The target is a PqqD family protein from Chloroflexota.

Target sequence: MDKNSILQRAENVTFEIVADEAILIDINTGTYFSLNEVGTEFWEMLDGEQTIEQHATVIAQKYEVDTSMVVDDLLELAEEMAKDKLVILQ

Starting nanobody, numbered sequentially along the chain: EVQLVESGGGVVQPGGSLRLSCAASGFTLSFKNMYWYRQAAGIERELIAAITPKDSTDYVDSVKGRFTISRDNSENTMYLQMNSLRAEDTGLYYCARENLLYGPITPDSSYLSWGQGTLVTVSS

Structure prediction before any mutation:
Amino acid sequence: MDKNSILQRAENVTFEIVADEAILIDINTGTYFSLNEVGTEFWEMLDGEQTIEQHATVIAQKYEVDTSMVVDDLLELAEEMAKDKLVILQ
Amino acid sequence: EVQLVESGGGVVQPGGSLRLSCAASGFTLSFKNMYWYRQAAGIERELIAAITPKDSTDYVDSVKGRFTISRDNSENTMYLQMNSLRAEDTGLYYCARENLLYGPITPDSSYLSWGQGTLVTVSS
Repeated sequence: MDKNSILQRAENVTFEIVADEAILIDINTGTYFSLNEVGTEFWEMLDGEQTIEQHATVIAQKYEVDTSMVVDDLLELAEEMAKDKLVILQ
Repeated sequence: EVQLVESGGGVVQPGGSLRLSCAASGFTLSFKNMYWYRQAAGIERELIAAITPKDSTDYVDSVKGRFTISRDNSENTMYLQMNSLRAEDTGLYYCARENLLYGPITPDSSYLSWGQGTLVTVSS
């Protein structure tokens, strides 16, 4: 997985957002996951069309942080989401 | 690669001051809850200070008013200013960060990434 990867939320994952933090539920396994505020923003941006770098650019602008640093943050998160089958690589 | 490197420890007399640094690389420090822990000989690591992405801070009672956690986002570095040091503050001081994703179990210290620690010795 790299900055040019395109991700989509997995269909078997439902979620609710409480206090800007998402709780994800894999309906096939019954496993729960949670994301902090920045992770929740990334999760909500996933559309199966834009790259991780494009999402990182939006987040970097909002938080006034270098895009290259946010790419690293989102790649870490995306790799963990993929391991837990929360996302689909297009 | 995620790295946390503590520095600034040393030997100081009671009543003295030290400033600890935690230099972070491979992640954006301001996106995470960040923590200082300390470990005295024969004791488990103790959480002593925390700072959130929204700059909310919290401290264990024994350091309130003496220690200040802060960060510099342009340097991707967290600090612990320690004033009015006491012999009981002697120990190994660690910085730690939270992960962005927690599950499938309740988050705890097993979901933290750690530095190697910096030694603080307060002796007369």

All structures and binding outcomes described here are computational predictions, and none has been measured.

## Variant 1

The binder's CDR1 takes two mutations, Phe27 to Leu and Phe31 to Asn. Phe27 only grazes target Met69 and Asp73, whereas Phe31 lies among target Val38, Ile59, Tyr63, Val65, Val70 and Asp73. The predicted verdict is a severely impaired binder, so the starting design remains the template, the best design so far and the basis for the next variant. No reliable pose emerges, but a small, polar asparagine seems ill suited to that largely hydrophobic pocket.

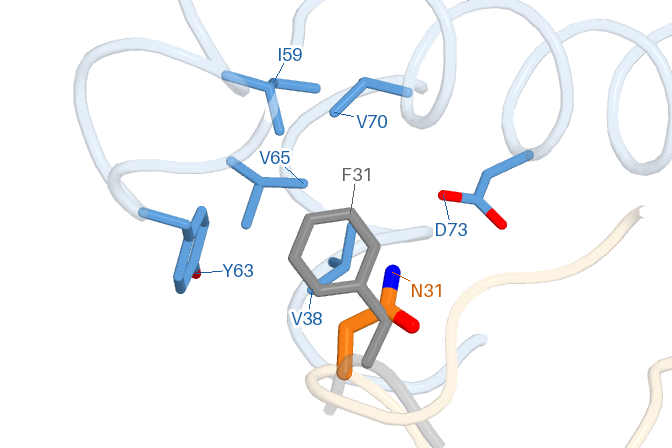
Phe31 (gray) to Asn (orange), laid onto the template's pose, with target residues including Val38, Ile59 and Tyr63 in blue. Only one of the repeated predictions is pictured each time, with dashes for its possible hydrogen bonds; the text follows the consensus of the predictions, so the two can differ.

## Variant 2

Phe27 to Lys is paired with Leu101 to Val in CDR3, where the leucine rests against target Phe33, Leu35, Glu80 and Leu86. This form is predicted to perform worse than the template and is set aside. Its placement is uncertain; valine may be too short for the leucine's patch, although the new charge at position 27 could also matter.

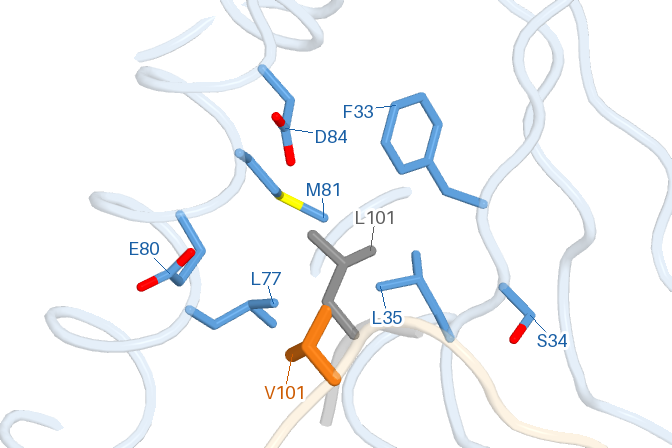
Leu101 to Val, with target Phe33, Leu35, Glu80 and Met81.

## Variant 3

Phe27 to Arg accompanies Pro104 to Leu, which replaces a CDR3 proline touching target Thr31. The binder's modelled hold on the target is weaker, and the template stands. Without a dependable pose, the contacts cannot explain the loss.

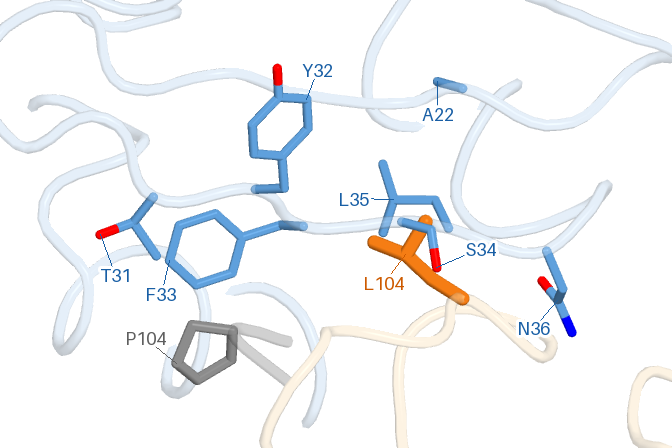
Pro104 to Leu, laid onto the template's pose, with target Thr31, Tyr32 and Phe33.

## Variant 4

Asn99 to Leu alters a CDR3 residue with no stable target contact. The prediction is neither gain nor loss, and the mutation is not kept. Leu99 brushes target Glu76, while binder Leu100 loses its backbone hydrogen bond to target Asn36. The added hydrophobic surface probably finds little to bury itself against.

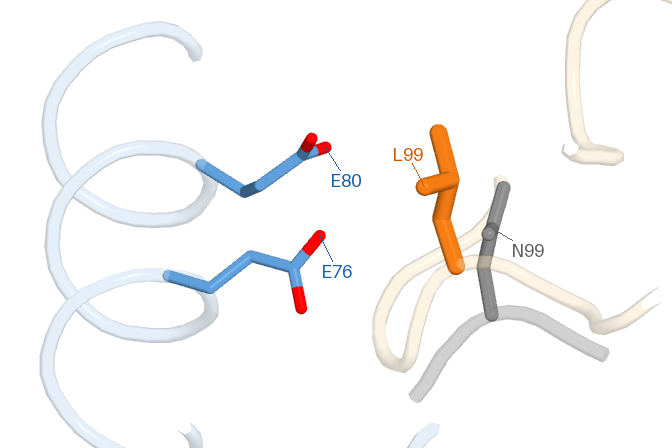
Asn99 to Leu, with target Glu76 and Glu80.

## Variant 5

Lys54 to Gly replaces a CDR2 residue salt-bridged to target Glu37, and Leu101 to Met changes the side chain facing target Phe33 and Leu35. In silico, the pair should lower affinity, so the template is retained. The bound arrangement is unresolved, but glycine cannot form the salt bridge, and methionine may fit less snugly than leucine.

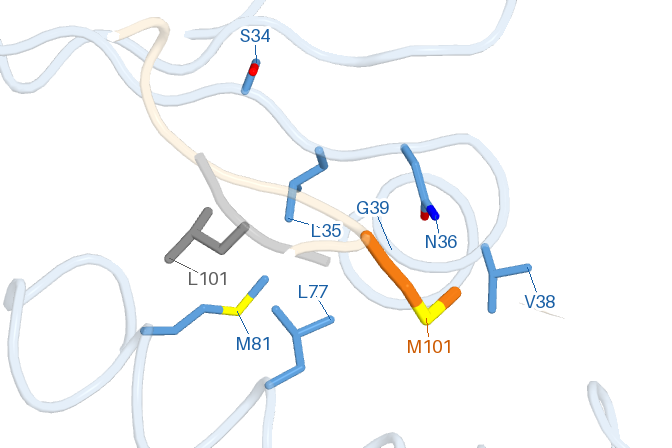
Leu101 to Met, laid onto the template's pose, with target Leu35, Leu77 and Met81.

## Variant 6

Pro53 to Thr in CDR2 joins Leu100 to Ile in CDR3. Pro53 has no persistent contact, while Leu100 touches target Leu77 and bonds to the backbone of target Asn36. The computed verdict is an improved binder, which becomes the template. Thr53 skims target Asn36 and Glu37, and Ile100 lies against Asn36 and Leu77 without the backbone bond. Better packing or a less constrained CDR2 could be responsible.

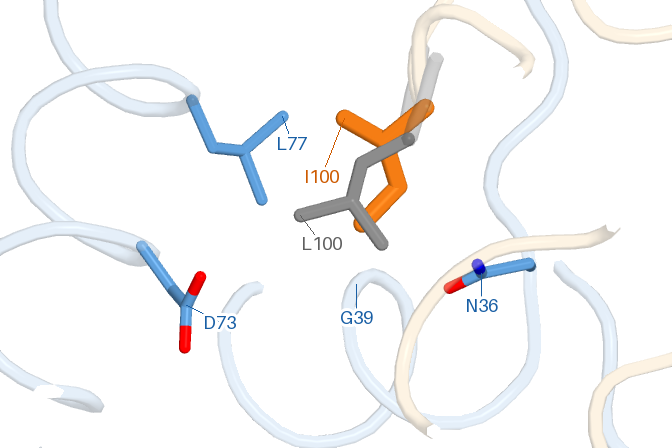
Leu100 to Ile, with target Asn36, Gly39, Asp73 and Leu77.

## Variant 7

Phe27 to Tyr is combined with Glu98 to Leu. Phe27 lightly contacts target Met69, Asp73 and Glu76, and Glu98 in CDR3 hydrogen-bonds to target Asn36. Against the target, this form is expected to perform far worse than the template, and it is discarded. No trustworthy pose is available, though leucine's side chain cannot reproduce that bond, and the added hydroxyl might disturb CDR1.

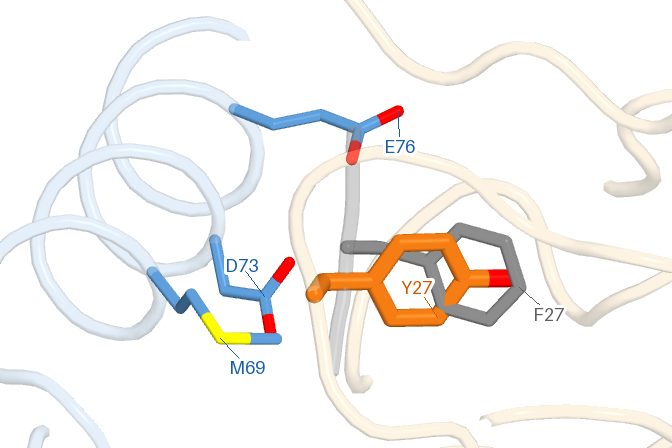
Phe27 to Tyr, with target Met69, Asp73 and Glu76.

## Variant 8

Ile100 to Met changes only the residue lying against target Asn36 and Leu77. The binder's predicted hold is stronger, and this variant becomes the template. Met100 keeps both contacts, reaches target Val38 and restores the backbone bond to Asn36. Elsewhere, binder Lys32 moves its salt bridge from target Glu76 to Asp73, and binder Tyr102 gains a hydrogen bond to target Glu21. An unbranched chain plausibly reaches further across this surface while letting the backbone settle.

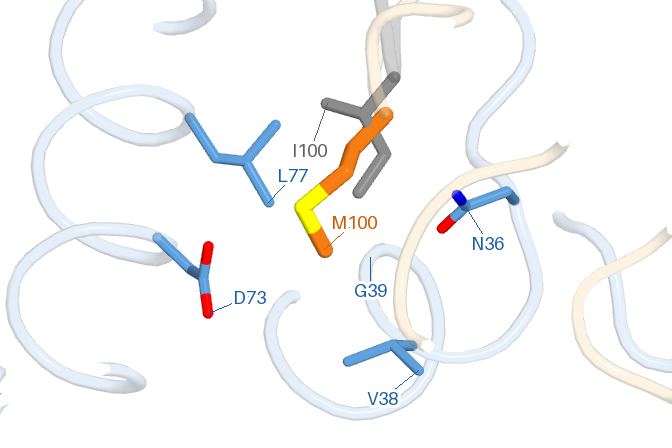
Ile100 to Met, with target Asn36, Val38 and Leu77.

## Variant 9

The mutations are Thr28 to Ser and Asn99 to Arg. In CDR1, Thr28 touches target Val65 and bonds to target Asp73 through both backbone and side chain; Asn99 grazes target Glu76 and Glu80. The variant is one to drop, with much poorer predicted binding. Arg99 forms a salt bridge with Glu80, but Ser28 retains only the backbone bond. Threonine's methyl group may both supply packing and orient the hydroxyl, although a cost from arginine cannot be excluded.

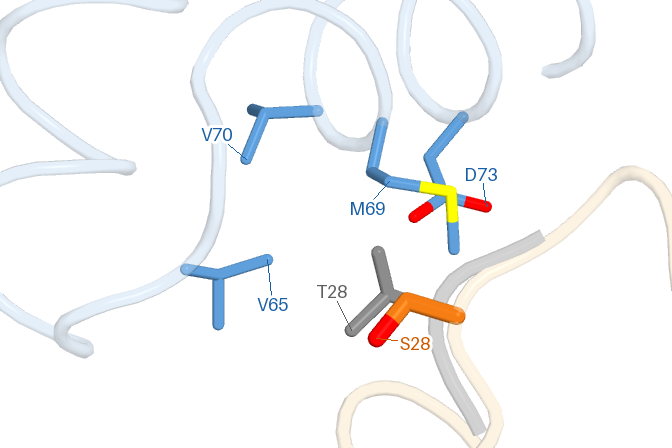
Thr28 to Ser, with target Val65, Met69, Val70 and Asp73.

## Variant 10

Gly26 to Tyr alters a CDR1 position just touching target Asp72, and Phe31 to Met replaces the ring in the pocket around target Val38. By computation, these should lower affinity sharply, and neither is kept. Tyr26 makes only glancing contacts. Met31 stays in the pocket but loses target Val65, Asp73 and the backbone bond to Asn36, suggesting an incomplete fit. Binder Lys54 also loses the salt bridge it makes to target Asp20 in the template.

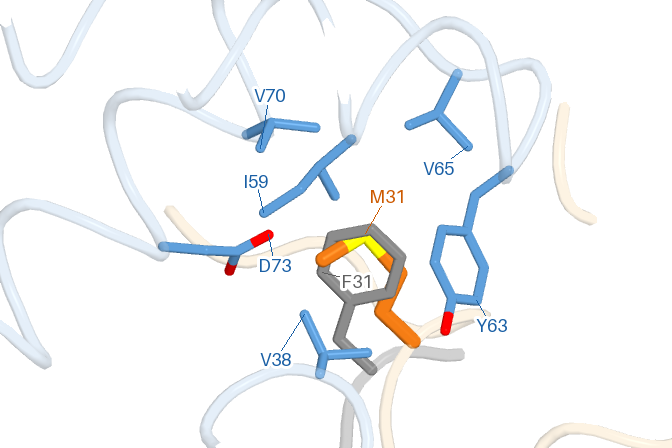
Phe31 to Met, with target Val38, Ile59, Tyr63 and Val70.

## Variant 11

Lys54 to Arg comes with Met100 to Pro. Lys54 pairs with target Asp20 and touches Glu37, while Met100 spans target Asn36, Val38 and Leu77. The modelled verdict is an equivalent binder, leaving the template in place. Arg54 bridges both acidic residues. Pro100 contacts target Glu76 and Leu77 but, having no amide hydrogen, gives up the backbone bond to Asn36. The gains and losses may roughly cancel.

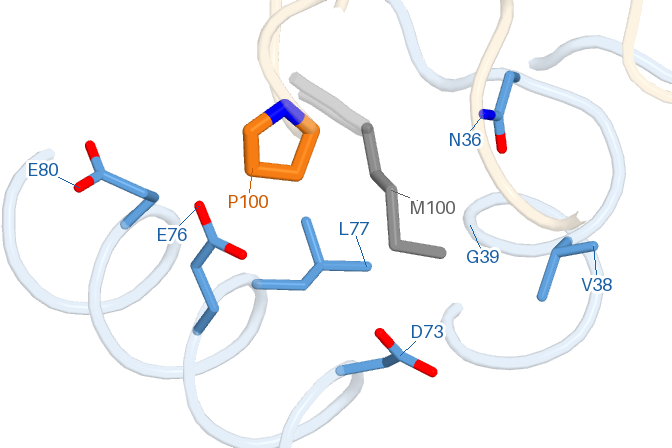
Met100 to Pro, with target Asn36, Val38, Glu76 and Leu77.

## Variant 12

Gly26 to Tyr, beside target Asp72, now appears with Phe31 to Tyr in the hydrophobic pocket. This form is predicted to fall far below the template and is not retained. Tyr26 again stays peripheral. Tyr31 keeps target Val38 and Tyr63 and hydrogen-bonds to Asp73, but loses Ile59, Val65, Val70 and the bond to Asn36. Its hydroxyl may draw the ring away from the nonpolar lining.

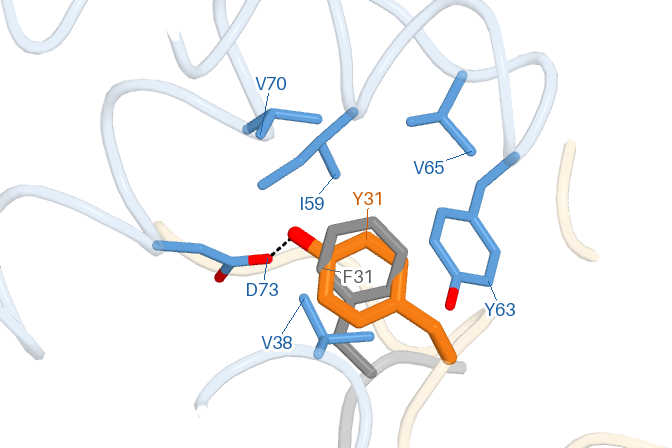
Phe31 to Tyr, with target Val38, Tyr63 and Asp73.

## Variant 13

Phe31 to Asn and Lys54 to Asn replace the pocket residue and the partner of target Asp20, respectively. The binder's computed hold is much weaker, so the template stays. The pose shifts: Asn31 meets only target Met69, Asn54 has no lasting contact, and binder Thr28 parts from target Val65 and Asp73. Losing both the ring and the charge appears to unseat the binder.

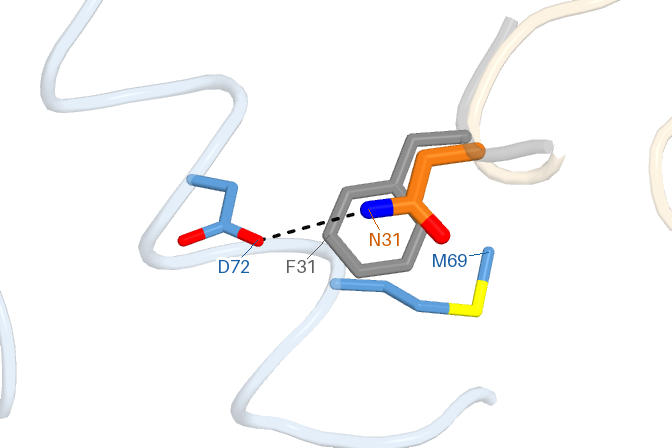
Phe31 to Asn, with the template laid onto the new pose, beside target Met69 and Asp72.

## Variant 14

Arg97 to Ser and Pro104 to Gly both fall in CDR3, where Arg97 forms a salt bridge with target Glu76 and Pro104 now rests on target Tyr32. The variant brings no predicted gain or loss and is not adopted. The bridge disappears, but Gly104 makes backbone hydrogen bonds with target Tyr32 and Ser34, and binder Ile105 meets target Ile23 and Tyr32. Closer pairing with this strand may offset the lost charge interaction.

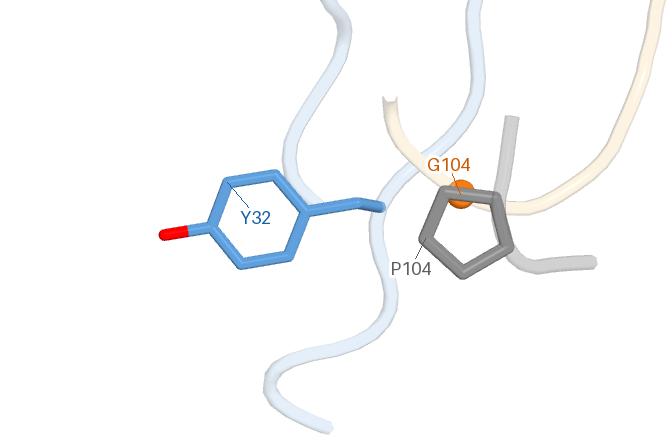
Pro104 to Gly, with the template laid onto the new pose, beside target Tyr32.

## Variant 15

Phe31 to Leu changes the pocket residue, and Leu101 to Arg changes the one now covering target Phe33, Leu35, Glu80, Met81 and Leu86. In silico, affinity should fall steeply, and the template is unchanged. In a shifted pose, Leu31 keeps its backbone bond to target Asn36 but packs against only Val38 and Tyr63. Arg101 trades its whole patch for a hydrogen bond to target Ser34. Reduced hydrophobic burial at both sites is the likely cause.

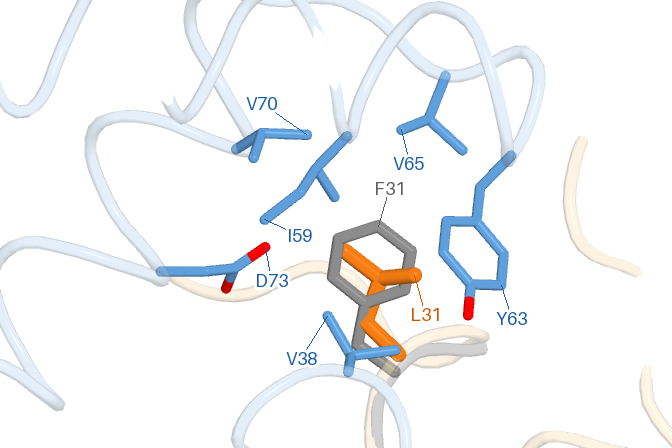
Phe31 to Leu, with target Val38, Ile59, Tyr63 and Val65.

## Variant 16

Phe31 to Ile, in the pocket, is paired with Lys32 to Gln, at the neighboring residue that bridges to target Asp73. The predicted verdict is an impaired binder, which is set aside. Ile31 reaches only target Val38, Tyr63 and Val65, and Gln32 exchanges the bridge for a hydrogen bond to target Asn36. Binder Glu98 also approaches the like-charged target Glu21. These costs seem to outweigh new bonds from binder Thr53 and Lys54 to target Glu37.

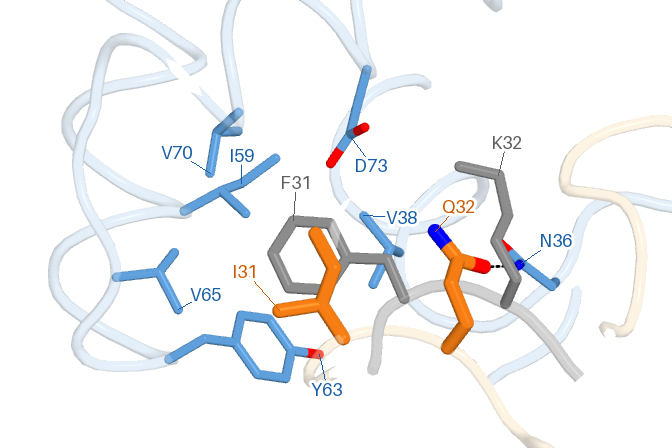
Phe31 to Ile and Lys32 to Gln, with target Asn36, Val38, Tyr63 and Asp73.

## Variant 17

Thr28 to Asn alters the contact with target Val65 and Asp73, and Leu101 to Phe alters that with the patch around target Leu35. This form is modelled to perform far worse than the template and is discarded. Phe101 keeps the patch and adds target Leu77, whereas Asn28 turns to target Met69, losing Val65 and the side-chain bond to Asp73. The parallel with Ser28 points to position 28, though crowding by the new ring remains possible.

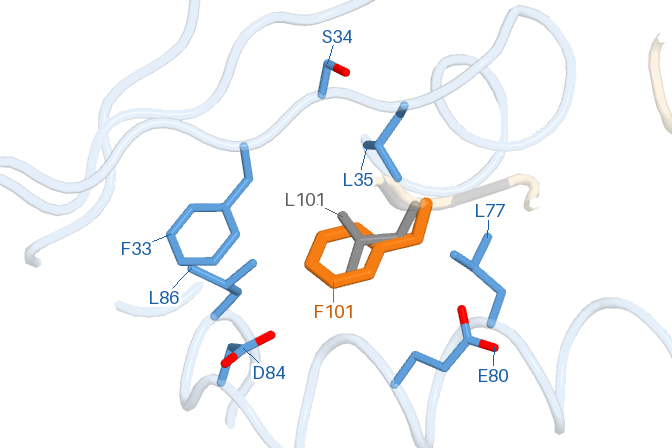
Leu101 to Phe, with target Phe33, Leu35, Leu77 and Leu86.

## Variant 18

Lys32 to Tyr replaces the binder's salt-bridge partner for target Asp73, and Gly103 to Asp changes a CDR3 residue that grazes the target's own Tyr32. The binder's predicted hold is stronger, and both mutations are kept. Binder Tyr32 hydrogen-bonds to Asp73 and lies against it, Asp103 remains marginal, and binder Pro104 gains contact with target Phe33. Tyrosine may help by combining a polar bond with packing, while aspartate could act through the shape of the loop.

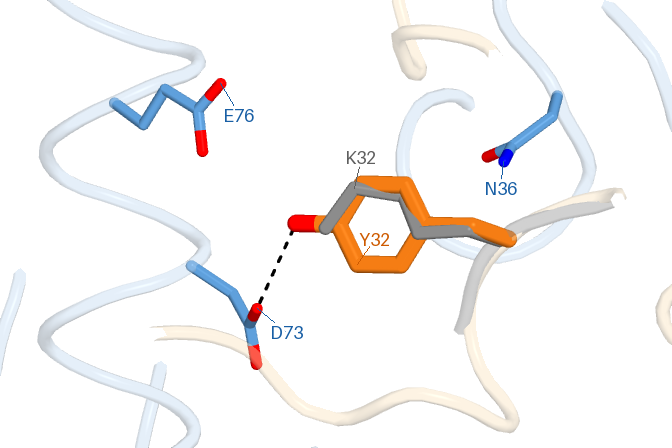
Lys32 to Tyr, with target Asn36, Asp73 and Glu76.

## What the predictions favor

The best design overall is variant 18, which is predicted to bind far better than the starting nanobody. It carries Lys32 to Tyr, Pro53 to Thr, Leu100 to Met and Gly103 to Asp.

Final sequence: EVQLVESGGGVVQPGGSLRLSCAASGFTLSFYNMYWYRQAAGIERELIAAITTKDSTDYVDSVKGRFTISRDNSENTMYLQMNSLRAEDTGLYYCARENMLYDPITPDSSYLSWGQGTLVTVSS

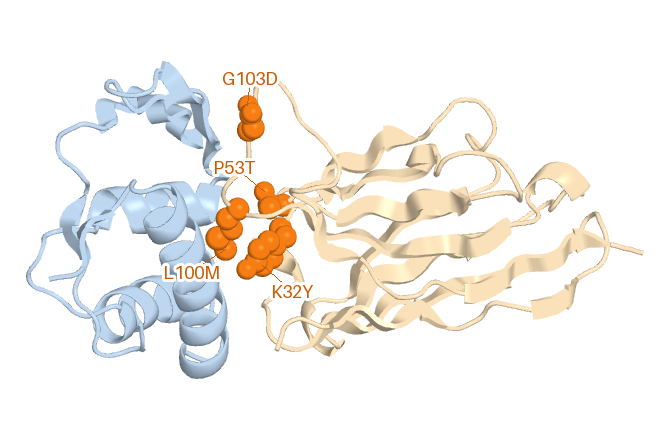
The final complex, with the target in pale blue, the binder in pale orange and the side chains that differ from the start as orange spheres.

The predictions favor two hydrophobic anchors on the binder: Phe31 in the target pocket lined by Val38, Ile59, Tyr63, Val65 and Val70, and Leu101 against target Phe33, Leu35, Met81 and Leu86. Between them, methionine suits position 100, spanning target Asn36, Val38 and Leu77; its advantage over isoleucine is the only gain traced to a single mutation.

Around these anchors, the favored binder offers hydrogen bonds to target Asp73 from Thr28 and Tyr32, a positive side chain at position 54 near target Asp20 and Glu37, and backbone pairing from Tyr102 to target Ser34. Arg97 and Pro104 appear more negotiable, at least when changed together.

The predictions disfavor smaller, aliphatic or more polar residues at position 31, serine or asparagine at 28, and replacement of Leu101 or Phe27, despite the latter's slight contact with the target. Because these cautions all come from paired mutations, they are firmest for Phe31, where many different replacements accompany weaker predicted binding.